# A minibinder against a DUF5071 domain-containing protein

The surface covered in this run belongs to a DUF5071 domain-containing protein from Lachnospiraceae. It is built from loops and parts of several helices, includes the end of the chain, and mixes aromatic side chains with acidic and basic ones.

Target sequence: MSAVIDNLISKEEYNIYVNEYIRDEKLCELAFLLEKEDDNLETYFNTRRYKSKFLWVNILYIIERMSYVKRIEYIPFLIEFLQDVNWPVFRYTISSLMSYKKTDLVPFVEQALWTAYRDDDEMWIAGIARLMEKDNIKQQDFKNPETYDLLKYRDF

The starting minibinder had 88 residues: SEEKKEEYKKLAEKKLEEFLESLNDLNISPERLKKLKKKVKKRFEKRVEKDLETYFPADLEDFERYMDYFLPNLREDIEESLDRDEDR

Computed backbone of the complex, before any changes:
């Protein structure tokens, strides 16, 4: 956790936890600094620090301004934002995930489907199914073709 | 706190009742509508409970804003689900 980043975020125009309207140049500054950190999920991207679910999109705005190599590290975290199709971040998360190469994305989609199945998380399976439909992910894209059968457990 | 959770649940129940009433204008049979409402109510209550476990809104106003955001989206999801059933 960095004192420089903490000081910057405390300013209204950079405050990702409460400001829904952070300008592009501020998001770029935050992304540049946060890309160098390796514990963002526990700190600055910890959703419990955010005033409401409407603010979670600030996390996606920052991640999309990072280098591709760093963005890959967040694929599992982004897939967790698909847990409820009704979350404010859901549609933007779909768009963000569609920007990845399939070879980088699909292994994590497969992992998430099995995790959601083990957890009996029918809403999460439905969200992942929406990603698969939008990004044209098919049964043959999975390492294990049986993964595709899990879609029958989605709630809607 | 437990008092805040109960307050949020009461708001969610009010919003759910209003939402279920709005589904009456769907062009489906009364029997199918009754089954749909039962399924929607069950899934909605499960979603609220999950949200309160994983996320705690700062206040009731933020929670109400969230409810007013997601219910129209849920309506879209229901309509898409009905279309998929017709395509089978």
């Amino acid at each position: 956790m960095s004192a420089v980043i903490d000081n910057l975020i405390s300013k209204e125009e950079y405050n990702i936890y409460v400001n829904e309207y952070i300008r592009d140049e501020k998001l770029c500054e935050l992304a540049f600094l946060l890309e160098k950190e390796d514990d963002n999920l526990e700190t600055y991207f910890n959703t419990r620090r955010y005033k409401s679910k409407f603010l979670w999109v600030n996390i996606l705005y920052i991640i999309e301004r990072m280098s591709y190599v760093k963005r890959i590290e967040y694929i599992p975290f982004l897939i967790e934002f698909l847990q409820d199709v009704n979350w404010p971040v859901f549609r933007y998360t779909i768009s963000s995930l569609m920007s990845y190469k399939k070879t980088d994305l699909v292994p994590f989609v497969e992992q998430a489907l099995w995790t959601a199945y083990r957890d009996d998380d029918e809403m999460w399976i439905a969200g992942i199914a929406r990603l698969m439909e939008k990004d044209n992910i098919k049964q043959q894209d999975f390492k294990n073709p049986e993964t595709y059968d899990l879609l029958k457990y989605r709630d809607f | 706190s437990e008092e805040k959770k109960e307050e949020y649940k009461k708001l969610a129940e009010k919003k759910l009742e209003e939402f279920l009433e709005s589904l009456n204008d769907l062009n489906i049979s009364p029997e199918r509508l009754k089954k749909l409402k039962k399924k929607v109510k069950k899934r909605f209550e499960k979603r609220v409970e999950k949200d309160l476990e994983t996320y705690f809104p700062a206040d009731l106003e933020d929670f109400e804003r969230y409810m007013d955001y997601f219910l129209p989206n849920l309506r879209e999801d229901i309509e898409e689900s009905l279309d998929r059933d017709e395509d089978r």

All structures were computer models, and every outcome is a prediction from scoring them, with nothing measured. Each mutant was made from the working design, the best so far, and compared with it.

## 1. Tyr69 to Phe

Tyr69, in the binder's third helix, had no assignable contacts because the starting design lacked a reliable pose. Changing it to Phe left the score about level. Removing the hydroxyl did not settle the pose, and the starting design was retained.

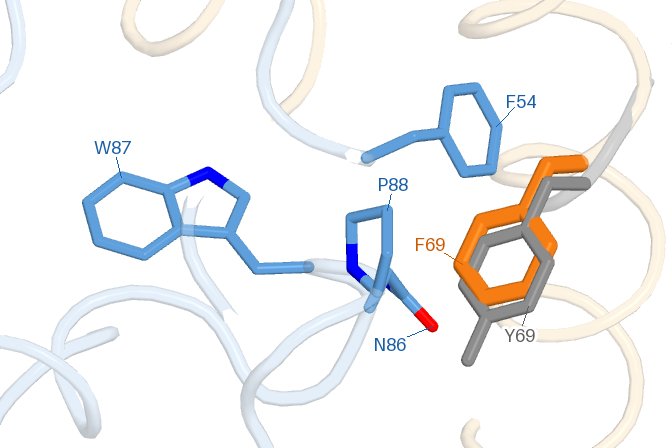
Tyr69 to Phe with target Phe54, Asn86, Trp87 and Pro88, showing the old side chain in gray, the new one in orange and target residues in blue. The close-ups each come from a single predicted structure, whose polar contacts are dashed; the text goes by what most predictions agree on, which may be fewer bonds.

## 2. Arg65 to Trp

Binder Arg65, a turn earlier and likewise without known partners, became Trp. This mutant was inferior by the score and was dropped. Its placement remained uncertain, so no contact could explain the cost of trading a flexible cation for a bulky ring.

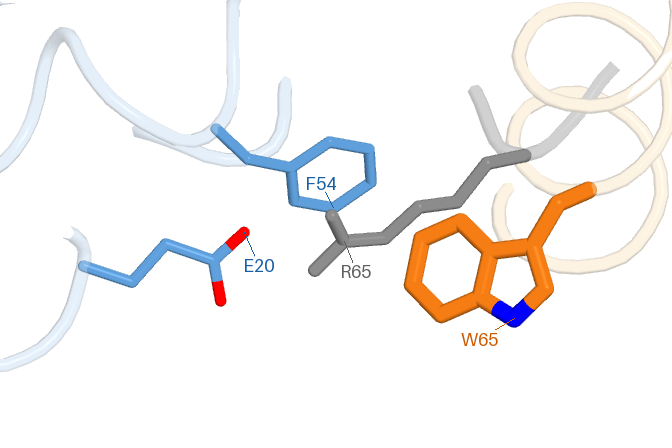
Arg65 to Trp with target Glu20 and Phe54.

## 3. Ala58 to Phe

Ala58, in the loop between binder helices 2 and 3, also had no defined contacts when it was changed to Phe. The score barely distinguished the two designs. The ring lay against target Tyr50 and Lys51, but this packing brought no clear advantage and was not carried forward.

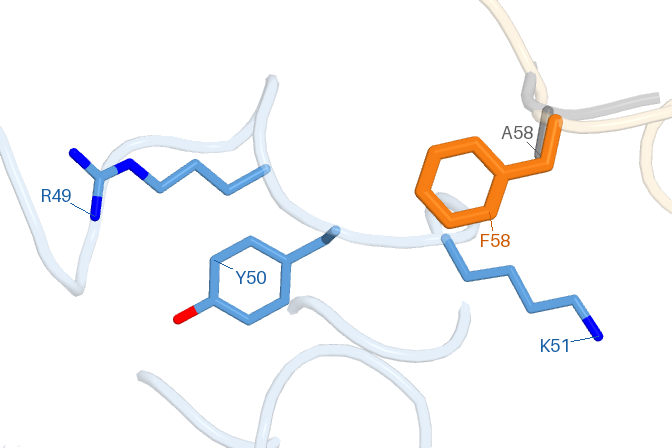
Ala58 to Phe with target Arg49, Tyr50 and Lys51.

## 4. Arg65 to Ser and Leu74 to Phe

Two binder residues in helix 3, neither with established partners, changed together: Arg65 to Ser and Leu74 to Phe. The pair was comparable to the starting design, which stayed in place. Ser65 grazed target Phe54, while Phe74 packed against Phe156 and made a backbone hydrogen bond to Asn86. Their separate effects could not be resolved.

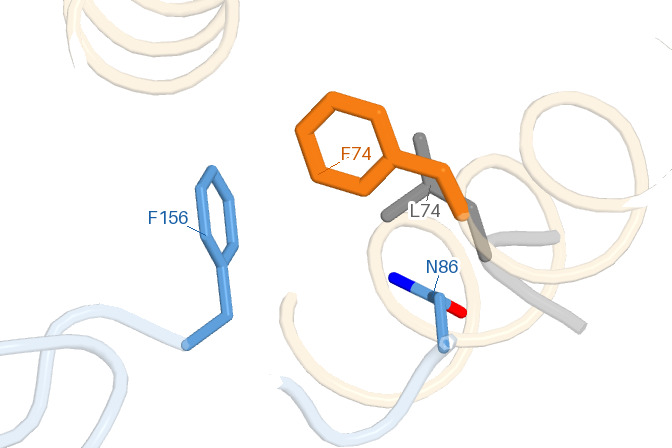
Leu74 to Phe with target Asn86 and Phe156.

## 5. Tyr66 to Glu

Binder Tyr66, another helix 3 residue with no dependable contacts, was replaced by Glu. By the score this mutant was far superior, and it became the working design. Glu66 formed a salt bridge with target Lys53, hydrogen-bonded to its backbone, and packed against Lys53 and Phe54. A carboxylate can engage both a lysine's charge and a backbone amide, which probably helped fix the binder in place.

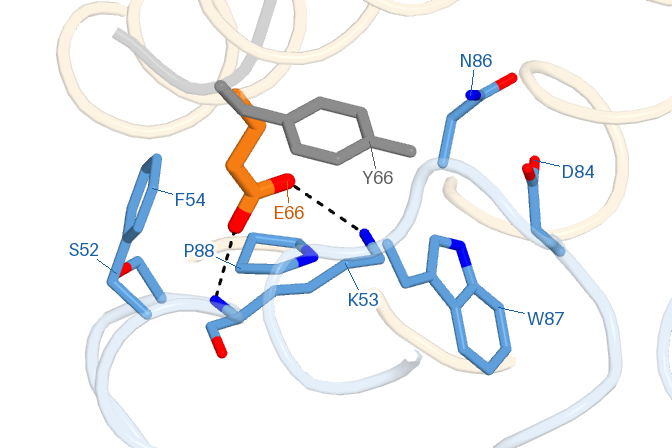
Tyr66 to Glu with target residues including Ser52, Lys53 and Phe54.

## 6. Thr54 to Glu

Binder Thr54, at the end of helix 2, made a backbone hydrogen bond to target Arg48. Mutation to Glu made no appreciable difference and was not kept. The same bond persisted and no salt bridge appeared, consistent with a contact that depended little on the side chain.

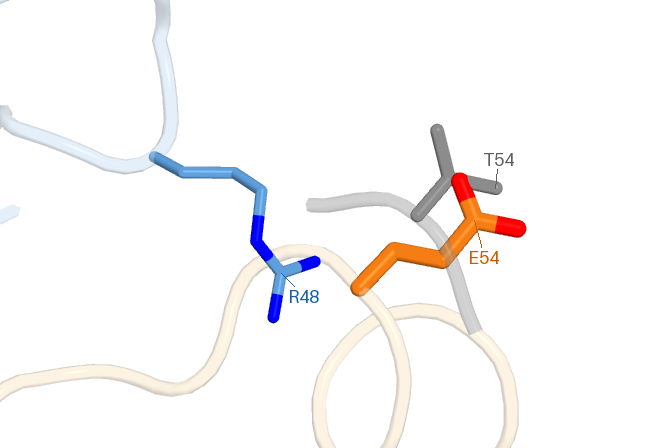
Thr54 to Glu with target Arg48.

## 7. Asn73 to Phe

In binder helix 3, Asn73 rested against target Asn86 and was changed to Phe. The result was inferior by the score and was discarded. Phe73 packed against target Arg91 instead, and binder Tyr55 picked up a contact with target Thr47. The ring may have been too large and nonpolar for the spot beside Asn86.

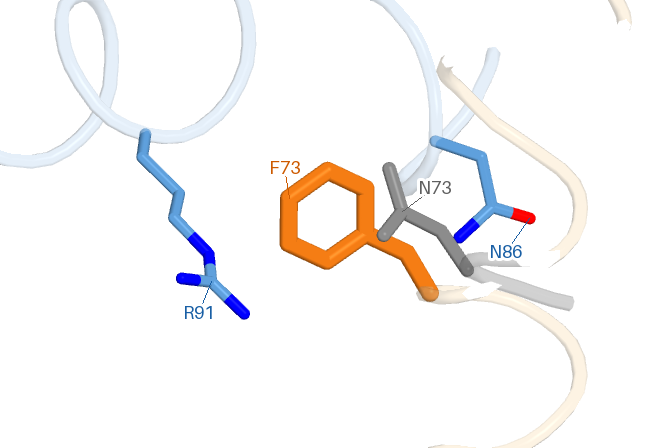
Asn73 to Phe with target Asn86 and Arg91.

## 8. Leu74 to Arg

Binder Leu74, which only brushed target Asn86, became Arg. The mutant scored about even, so Leu stayed. Arg74 formed a salt bridge with target Asp155 and packed against Phe156, and binder Tyr55 and Phe70 gained contacts. However, binder Lys39 lost its hydrogen bond to the Asp155 backbone, and binder Arg43 lost its packing against Met123 and Phe156. Gains and losses may have cancelled.

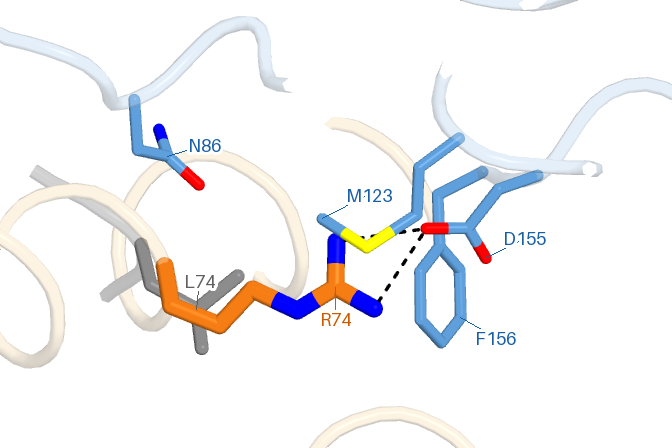
Leu74 to Arg with target Asn86, Met123, Asp155 and Phe156.

## 9. Glu66 to Asn

Binder Glu66, which held target Lys53 through both charge and backbone and leaned on Phe54, was mutated to Asn. The score judged this inferior, and Glu was retained. Asn66 kept only the Phe54 contact. The pose shifted, and despite some new packing, salt bridges from binder Lys50 to target Asp121 and binder Asp59 to target Lys51 broke. With both Tyr and Asn faring worse than Glu, the site appeared to need negative charge with sufficient reach.

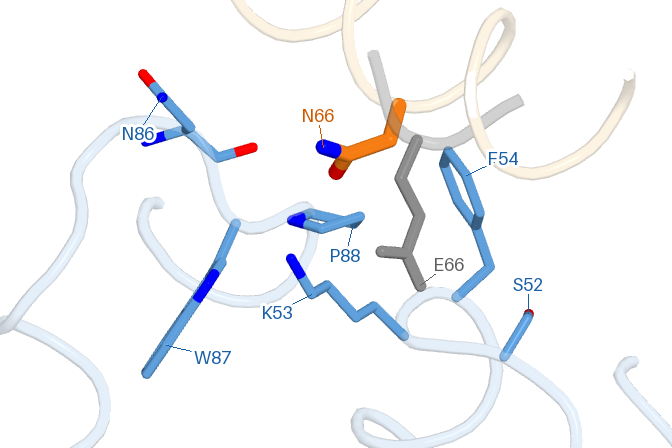
Glu66 to Asn with target residues including Ser52, Lys53 and Phe54.

## 10. Asn73 to Ser

Binder Asn73, still packed against target Asn86, was shortened to Ser. This proved superior by the score and was adopted. Ser73 kept the packing and added a hydrogen bond to Asn86, although binder Lys39 lost its bond to the target Asp155 backbone. Taken with the Phe mutant, this suggested that a small polar group fitted best beside the Asn86 amide.

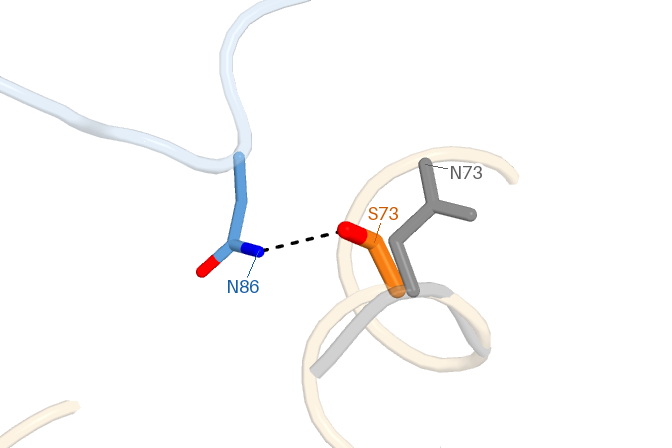
Asn73 to Ser with target Asn86.

## 11. Lys39 to Ala

Lys39, in binder helix 2, lay against target Phe156 and was trimmed to Ala. An inferior score ruled the mutant out. Ala39 still touched Phe156, though a methyl group presumably covered less of the ring. Farther away, binder Tyr55 left target Gln83 and Trp87 for Lys51 and Ser52, and binder Ala58 lost its backbone bond to Lys51. Either effect could have contributed.

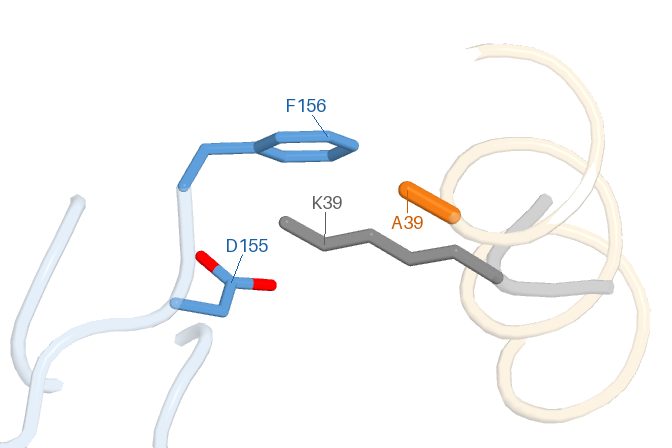
Lys39 to Ala with target Asp155 and Phe156.

## 12. Tyr69 to Phe

Binder Tyr69, now packed against target Phe54 and Pro88, was again changed to Phe. The score was essentially unmoved, and Tyr remained. Phe69 had the same partners, suggesting that the ring made the contact and the hydroxyl added little.

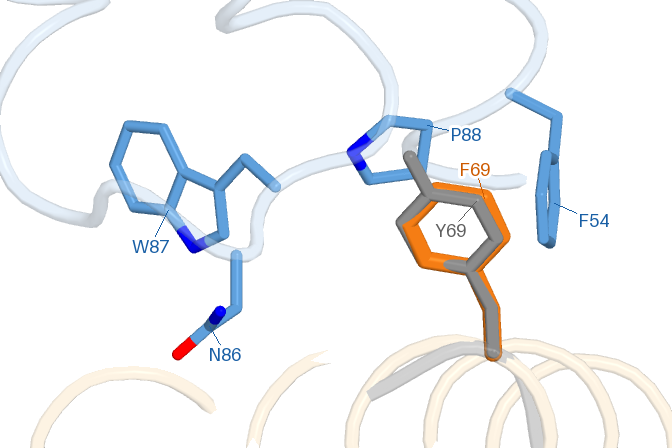
Tyr69 to Phe with target Phe54, Asn86, Trp87 and Pro88.

## 13. Phe70 to Tyr

The neighbouring binder residue, Phe70, packed against target Asn86 and was changed to Tyr. This mutant was superior by the score and became the working design. Tyr70 hydrogen-bonded to target Asp84 and packed against Asp84, Asn86 and Trp87, so the hydroxyl probably helped by finding a carboxylate partner.

Binder Arg47 also settled against Asp84 and Trp87 and moved away from the like charge of target Lys53, while binder Lys39 gained a salt bridge to Asp155. Binder Lys50 and Tyr55 lost their hydrogen bonds to target Gln83.

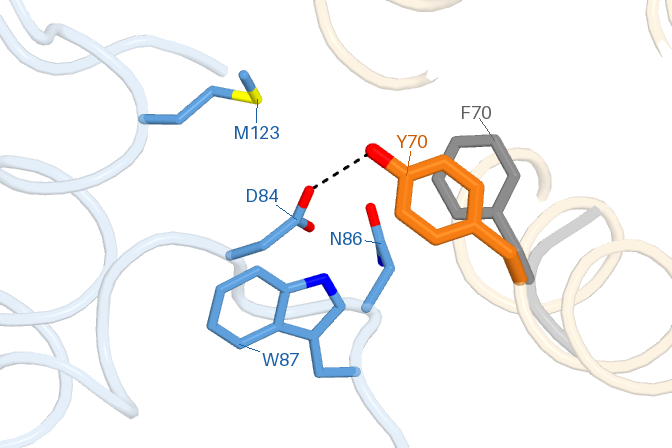
Phe70 to Tyr with target Asp84, Asn86, Trp87 and Met123.

## 14. Arg43 to Tyr

Arg43, in binder helix 2, formed a salt bridge with target Asp155, hydrogen-bonded to Asn86, and packed against Met123 and Phe156. Its replacement by Tyr was inferior by the score and was not kept. Tyr43 retained only Met123 and added a hydrogen bond to Asp84, while binder Arg47 lost contact with target Trp87 and binder Ile78 with Phe156. A neutral ring apparently could not replace a long cation in this acidic patch.

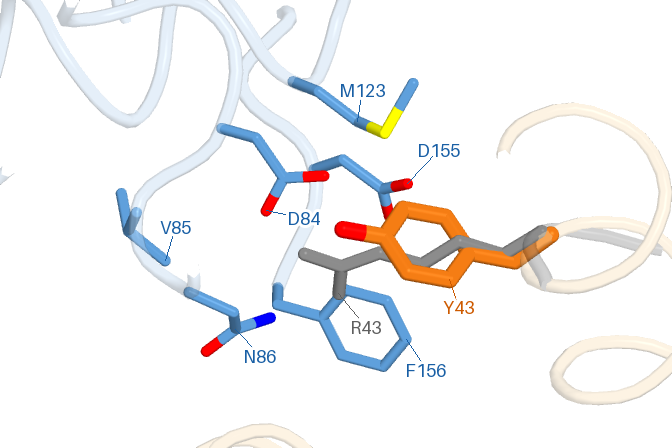
Arg43 to Tyr with target residues including Asp84, Asn86, Met123, Asp155 and Phe156.

## 15. Lys39 to Phe and Phe56 to Leu

This mutant combined Lys39 to Phe with Phe56 to Leu. Binder Lys39 had paired with target Asp155 and packed against Phe156, whereas Phe56, in the binder's loop, had no consistent target contact. Together the mutations were superior by the score, and both were carried forward.

Phe39 gave up the salt bridge and packed against Asp155 and Phe156, while Leu56 also lacked a steady partner. Binder Lys46 gained contacts with target Asp120 and Met123, and binder Tyr55 a backbone bond to Lys53, although binder Ile78 and Arg84 let go of Phe156. Better coverage of Phe156 from position 39 would fit the Ala result, but neither mutation was tested alone, so neither can take the credit.

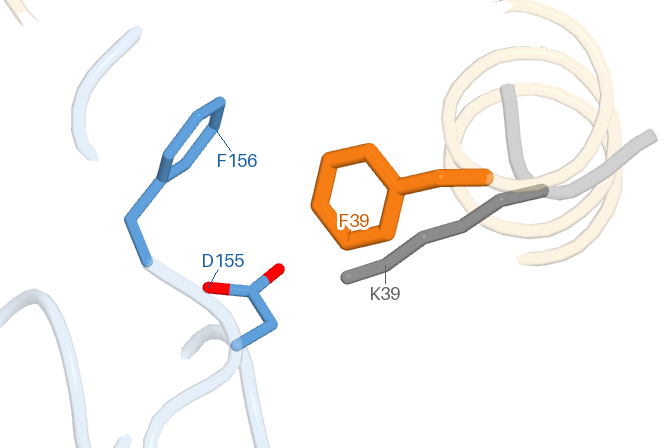
Lys39 to Phe with target Asp155 and Phe156.

## 16. Lys42 to Arg and Tyr69 to Phe

Binder Lys42, in helix 2 and without a lasting target contact, became Arg, while Tyr69, against target Phe54 and Pro88, became Phe. The pair roughly tied with the working design and was set aside. Arg42 made a salt bridge with target Glu122, and Phe69 preserved the ring's packing. Since Phe69 alone had been neutral earlier, the new bridge probably added little.

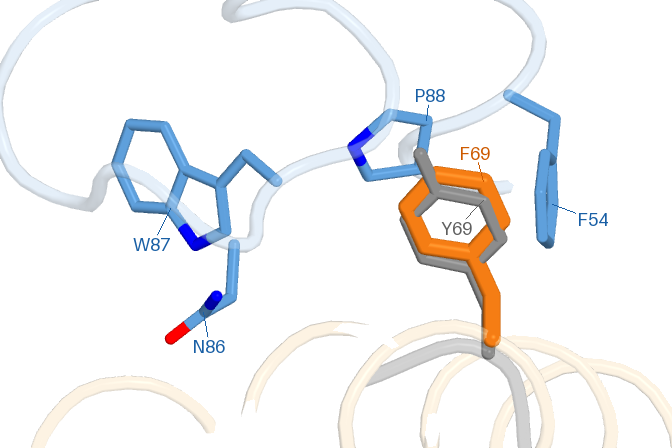
Tyr69 to Phe with target Phe54, Asn86, Trp87 and Pro88.

## What this target wants from a binder

The best design was mutant 15, carrying Tyr66 to Glu, Asn73 to Ser, Phe70 to Tyr, Lys39 to Phe and Phe56 to Leu. It was far superior to the start by the score, and its interface was predicted with confidence.

Final sequence: SEEKKEEYKKLAEKKLEEFLESLNDLNISPERLKKLKKFVKKRFEKRVEKDLETYLPADLEDFEREMDYYLPSLREDIEESLDRDEDR

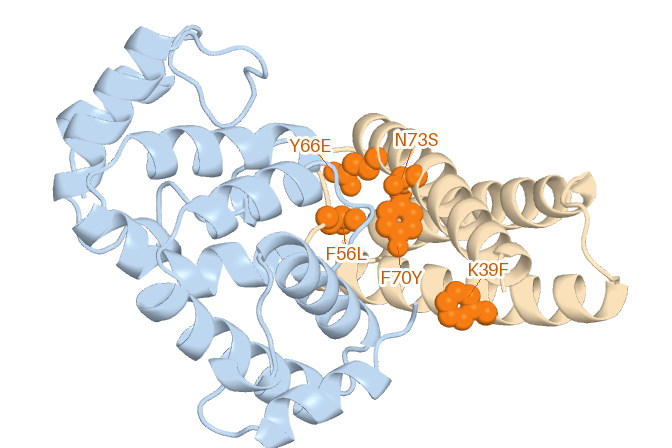
The whole final complex, with the target in pale blue, the binder in pale orange and the side chains that differ from the start as orange spheres.

The predictions favored acidic side chains facing the target's lysines, above all Glu at binder position 66 against Lys53. In the final model, binder Asp51 also paired with Lys53, and binder Asp59 and Asp62 with target Lys51.

Around target Asp84 and Asn86, they favored hydrogen-bonding groups of the right size: Tyr at binder position 70 and Ser at 73. The acidic patch called for long cations, particularly binder Arg43, which bridged Asp84 and Asp155 in the final model. Binder Arg47 and Lys50, which were never varied, paired with target Asp84 and Asp121 respectively.

Rings covered the target's nonpolar spots. Either Tyr or Phe served at binder position 69, against Phe54 and Pro88. At 39, a substantial side chain seemed preferable against Phe156, although Phe was tested only alongside Leu56.

The predictions argued against the neutral residues tried at binder positions 66 and 43, bulky rings at 65 and 73, and Ala at 39. Extra contacts from positions 42, 58 and 74 brought no clear predicted gain, so an added salt bridge or ring was not enough in itself to favor a mutation.